Mutations in a nanobody against a VOC domain-containing protein

Our target is a VOC domain-containing protein, or one domain of it: MAVKPIPEGQHSITPYLGIEGAAKAIEFYKKAFNAVEMFRLEGPDGRVGHAELKIGDSSLMLADPCDMPDSLKATQSIKDPAVGLHLYVEDCDKTYAQAIAAGAKQVTELKDQFYGDRSGALKDPFGNVWFVSTHKEDLSVEEIRARAAKMFAGQ

Our starting nanobody, numbered sequentially like the target, is: EVQLVESGGGVVQPGRSLRLSCAASGFTISSYSMHWVRQAPGKGLEWIGNIQSDGTTKYNPSLKSLVTISRDDSTNTLYLQMNSLRAEDTAIYYCARRVPPYSSGYYWGKGTLVTVSS

Computed backbone of the complex, before any changes:
Amino acid sequence: MAVKPIPEGQHSITPYLGIEGAAKAIEFYKKAFNAVEMFRLEGPDGRVGHAELKIGDSSLMLADPCDMPDSLKATQSIKDPAVGLHLYVEDCDKTYAQAIAAGAKQVTELKDQFYGDRSGALKDPFGNVWFVSTHKEDLSVEEIRARAAKMFAGQ
Amino acid sequence: EVQLVESGGGVVQPGRSLRLSCAASGFTISSYSMHWVRQAPGKGLEWIGNIQSDGTTKYNPSLKSLVTISRDDSTNTLYLQMNSLRAEDTAIYYCARRVPPYSSGYYWGKGTLVTVSS
Repeated sequence: MAVKPIPEGQHSITPYLGIEGAAKAIEFYKKAFNAVEMFRLEGPDGRVGHAELKIGDSSLMLADPCDMPDSLKATQSIKDPAVGLHLYVEDCDKTYAQAIAAGAKQVTELKDQFYGDRSGALKDPFGNVWFVSTHKEDLSVEEIRARAAKMFAGQ
Repeated sequence: EVQLVESGGGVVQPGRSLRLSCAASGFTISSYSMHWVRQAPGKGLEWIGNIQSDGTTKYNPSLKSLVTISRDDSTNTLYLQMNSLRAEDTAIYYCARRVPPYSSGYYWGKGTLVTVSS
């Protein structure tokens, strides 16, 4: 077979997280989000140099930080991280509750949003923010804008 | 097959110098950034420095005055010169080559033990 430039099962963008305690994070993501560990590479100190998980149809990459050039710093070392991970699932009520039971903390409550998703936000035990969502309504951009306009006007 | 084999470790007195070697096979070391890393007893991995493909070196600021990294392209060998050795320099010393795109993924040598003791 010819080599695929975008490997089967991968997409153009894949998140790569630096996490102090990546082995524990892998176990959390298995419990919270039904992650499947595809593989991991460990260094001589037993820390995770690279791991790939599958969550739904997408991959998540992660590693322990190390004192090497170009290694990602851990989310735990960043005071106010600016990146969130948006996770679409079949049943966000189930997944949201499952993630909290596994150790995540609520950031925003799960509710029906004006833009047609049921969505809420969680912080995992490692400081990463997750938006957990289920798509409920197929809205046009015009409908979304109209709803947003009404919402801000009714403030 | 990529292999890295460190040598030159052993017991050395404080204040002395030591040169470590890393013999590489399965790739040309001048085509990659090559790294030295150490692990002291009970500690994590500590980056020492690298030599890039163009010959530029970079060092951990805490070790910069004590170490020099070089390579010999004709023998495919990486070197670490360490001076004024102290007891806290006791560690297993590794050479490493990055495995892109992995954040902390490297090909590692087997390591060579340096013990600084009187």

Every structure and outcome here reflects how a prediction model sees the interface, and none comes from a lab measurement.

We begin with P100I in the binder's CDR3 loop, where the proline has no steady contact with the target. This mutation is predicted to strengthen binding and becomes the running best. The isoleucine rests against target Y16 and M61, and binder R98 gains hydrogen bonds to target S71 and the D70 backbone, although binder W47 lets go of target D67. A branched hydrophobic side chain probably reaches a patch that proline leaves uncovered.

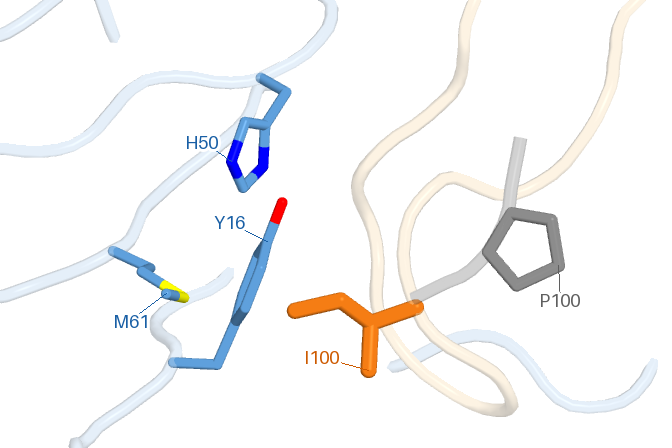
P100I, with the old side chain in gray, the new one in orange, and target Y16, H50 and M61 in blue. Throughout, dashed lines are the polar contacts of just the one model drawn; the text follows the consensus of the predictions, so the two can differ.

Keeping I100, we try S104E. This binder serine sits against target P65 and hydrogen bonds to the backbone of target L72. The design comes out far behind in the prediction. The nanobody cannot be placed reliably, so we can only infer that a long, charged side chain suits this largely nonpolar spot poorly.

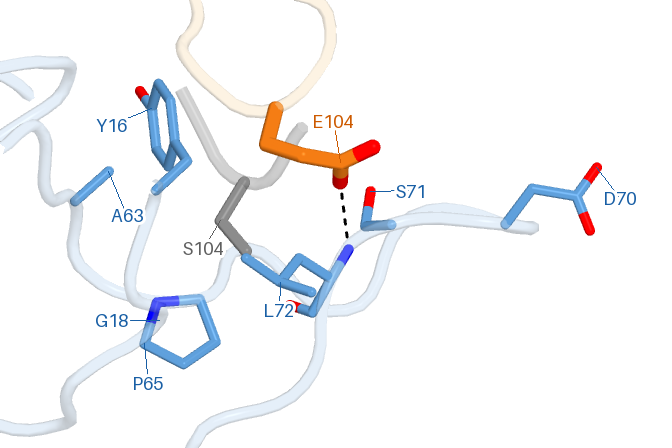
S104E, with target Y16, P65 and L72.

Next door, G105A adds a methyl group to a binder glycine whose backbone hydrogen bonds to target Y16. The mutation is predicted to weaken binding. The backbone now bonds to that of target G49 instead, while binder V99 and S104 lose touch with target H50 and P65, respectively. Even a small side chain seems to reseat the loop.

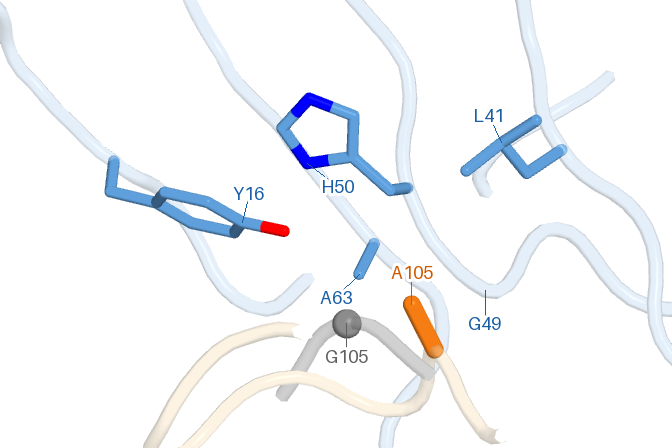
G105A, with target Y16, G49 and H50.

S104L puts leucine in place of the serine that touches target P65 and bonds to the L72 backbone. In the prediction, it falls behind the running best. Leucine meets target Y16 and L72, but the hydrogen bond is gone, and binder I100 and S103 both lose Y16. The extra bulk may displace its neighbours.

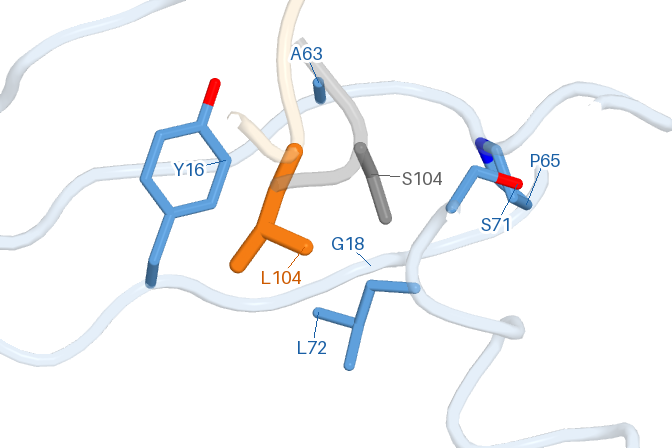
S104L, with target Y16, P65 and L72.

With G105Y, an aromatic ring goes onto the glycine that bonds through its backbone to target Y16. Predicted binding weakens greatly. The tyrosine reaches target L41, E42 and G49 and forms a backbone bond with G49, but the whole nanobody shifts, and its framework residues L45 and Y94 leave target P44. Making room for the ring apparently costs contacts elsewhere.

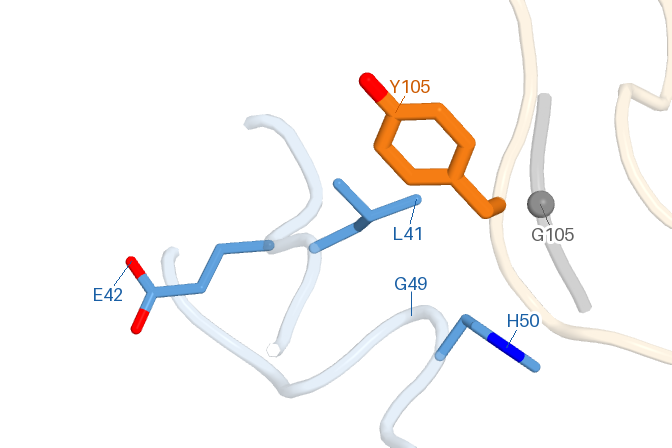
G105Y, with the old binder laid onto the new pose beside target L41, E42, G49 and H50.

S103G removes a binder side chain that lies against target Y16. This design comes out behind in the prediction. Glycine makes no lasting contact, and binder S104 loses target P65. Lost packing and a more flexible loop could both contribute.

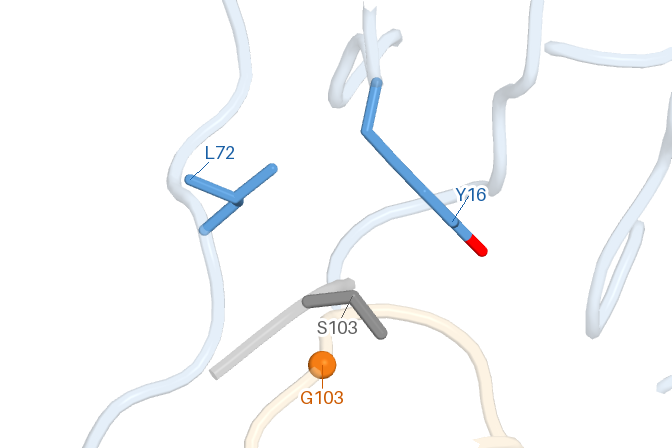
S103G, with target Y16 and L72.

G105E places an acidic side chain on the glycine whose backbone bonds to target Y16. It is predicted to weaken binding sharply. No dependable arrangement of the complex emerges. With alanine, tyrosine and glutamate all behind, the position probably needs glycine's small size or backbone freedom.

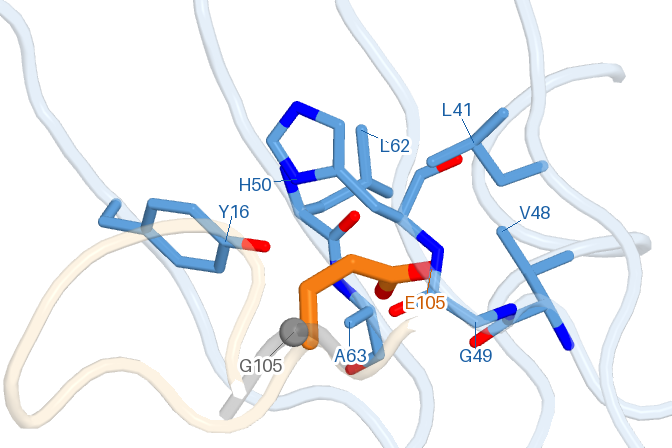
G105E laid onto the earlier design's pose, with target Y16, L41, G49 and H50.

Now consider S104P, again replacing the serine that contacts target P65 and the L72 backbone. It comes out ahead in the prediction and joins I100 in the running best. The proline nestles among target Y16, G18, P65 and L72. Binder Y102 gains a backbone bond to L72, and binder V37 reaches target C66, though hydrogen bonds to target Y16 and S71 are lost. A compact ring plausibly fits this hollow better than leucine or glutamate, and it may stiffen the loop.

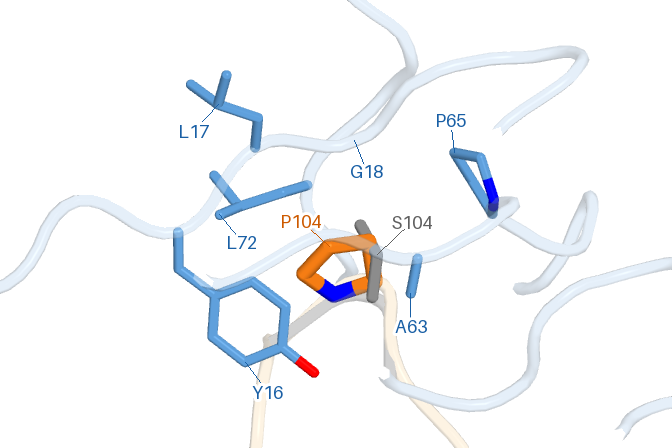
S104P, with target Y16, G18, P65 and L72.

R98Y+P104N changes two CDR3 residues. The arginine hydrogen bonds to the target backbone at P69 and D70 and touches S71, while the proline contacts target Y16, G18, P65 and L72. Together the mutations are predicted to weaken binding greatly. The model finds no convincing placement. Two anchors may be lost at once, but we cannot divide the blame.

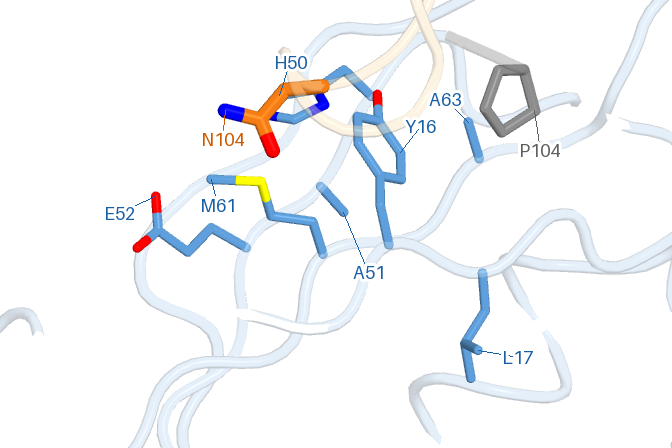
P104N from R98Y+P104N, laid onto the earlier design's pose, with target Y16, H50 and M61.

Y106P replaces a binder tyrosine that leans on target C66 and M68 and shares a backbone hydrogen bond with target G49. The prediction puts it far behind the running best. There is no trustworthy pose to inspect, but proline lacks an amide hydrogen and restricts the backbone, so it may disrupt the pairing with G49.

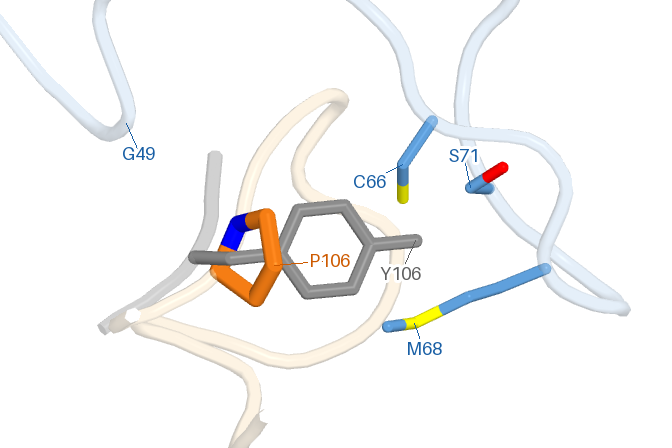
Y106P, with target G49, C66 and M68.

S103D brings a negative charge to the binder position resting on target Y16. Binding is predicted to be much weaker. Aspartate still touches Y16, but binder I100 loses that ring, and binder Y102 loses its backbone bond to target L72. Since glycine also falls behind, a small, neutral side chain may be what keeps these neighbours in place.

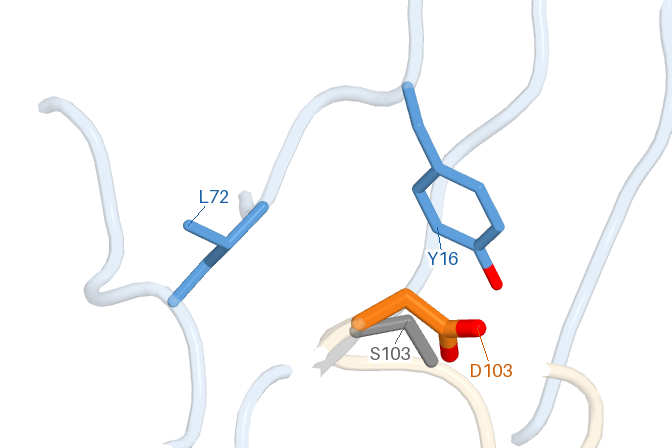
S103D, with target Y16 and L72.

P104M swaps the ring seated among target Y16, G18, P65 and L72 for a long, flexible chain. The design lands far behind in the prediction. Methionine keeps Y16 and L72 but trades G18 and P65 for target D70 and S71, and framework contacts with target D45 and C66 drop away. As with leucine, hydrophobicity seems no substitute for compact shape.

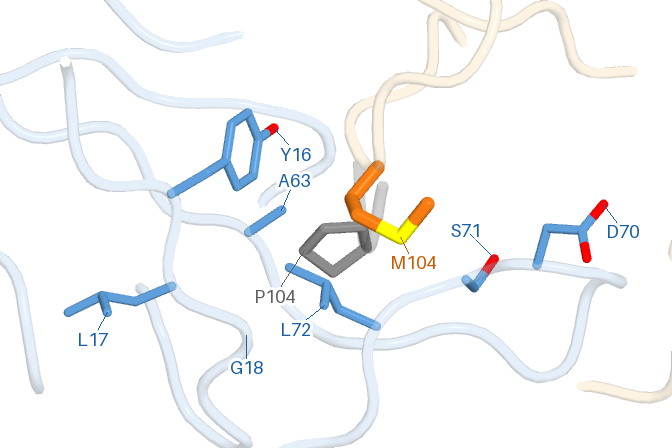
P104M, with target Y16, G18, D70, S71 and L72.

K58E+Y106Q alters two binder loops. K58, in CDR2, only grazes target P69 and D70, while Y106 contacts target C66 and M68 and pairs with the G49 backbone. The combination is predicted to strengthen binding and becomes the running best. E58 just brushes P69, and Q106 keeps M68 and the G49 bond. Binder R98 gains contact with M68 and a hydrogen bond to target S71, giving up its bond to D70. That rearrangement may help, but neither mutation is tested alone, so neither gets the credit.

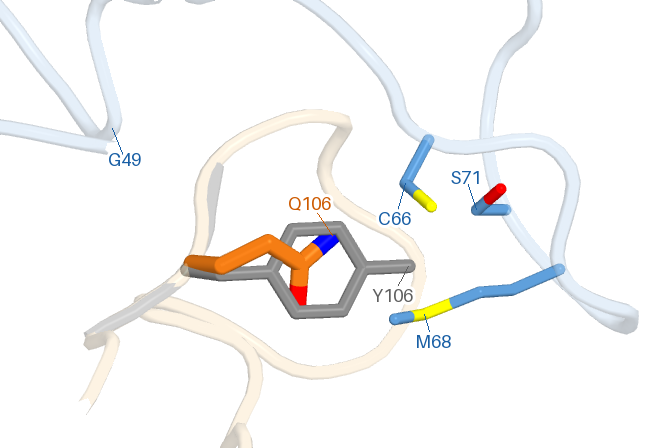
Y106Q from K58E+Y106Q, with target G49, C66, M68 and S71.

Y102N shrinks a binder tyrosine that lies along target D70, S71 and L72 and makes a backbone bond with L72. Predicted binding weakens by a wide margin. Asparagine only skims D70 and L72, and binder Q39 loses target D45. The broad ring is probably needed to cover this target loop.

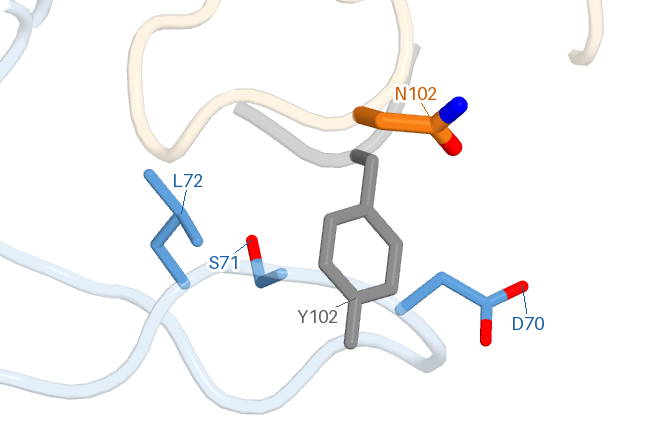
Y102N, with target D70, S71 and L72.

R98H replaces the arginine that lies against target M68 and S71 and hydrogen bonds to S71 and the P69 backbone. This design comes out far behind in the prediction. The model cannot settle on a bound arrangement. Histidine likely lacks arginine's reach and array of hydrogen bond donors, which would also fit the design carrying R98Y.

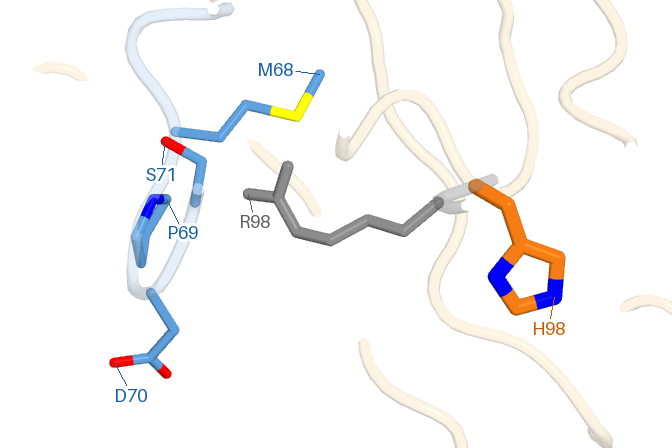
R98H, with target M68, P69, D70 and S71.

The best design overall is therefore K58E+P100I+S104P+Y106Q, far ahead of the start in the prediction: EVQLVESGGGVVQPGRSLRLSCAASGFTISSYSMHWVRQAPGKGLEWIGNIQSDGTTEYNPSLKSLVTISRDDSTNTLYLQMNSLRAEDTAIYYCARRVIPYSPGQYWGKGTLVTVSS

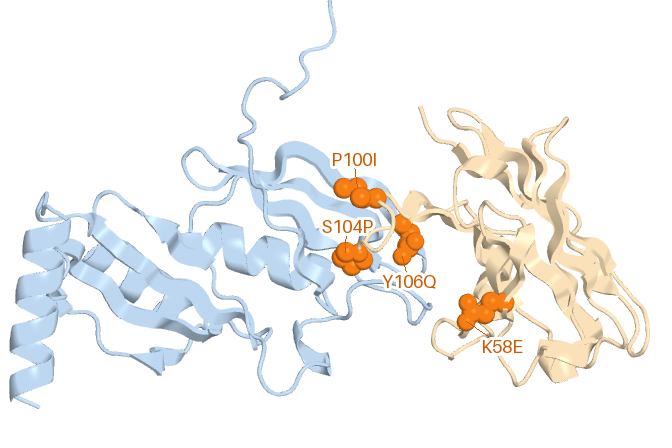
The final complex, with the target in pale blue, the binder in pale orange, and side chains that differ from the start as orange spheres.

So what does this target want from a binder? Around target Y16, the predictions favor a closely fitted CDR3, with hydrophobic isoleucine at 100, small neutral serine at 103, compact proline at 104 and glycine at 105. Along the target loop from M68 to L72, they favor arginine at binder position 98 for hydrogen bonds and tyrosine at 102 for broad contact. Binder position 106 pairs its backbone with target G49 and can do without an aromatic ring, at least alongside E58. Framework residues V37, Q39, L45, W47, Y94 and W108 cover the target around P44, D45, C66 and M68, though none is varied here.

The predictions argue against long side chains at 104, any side chain at 105, acidic residues from 103 to 105, proline at 106, and trimming R98, Y102 or S103.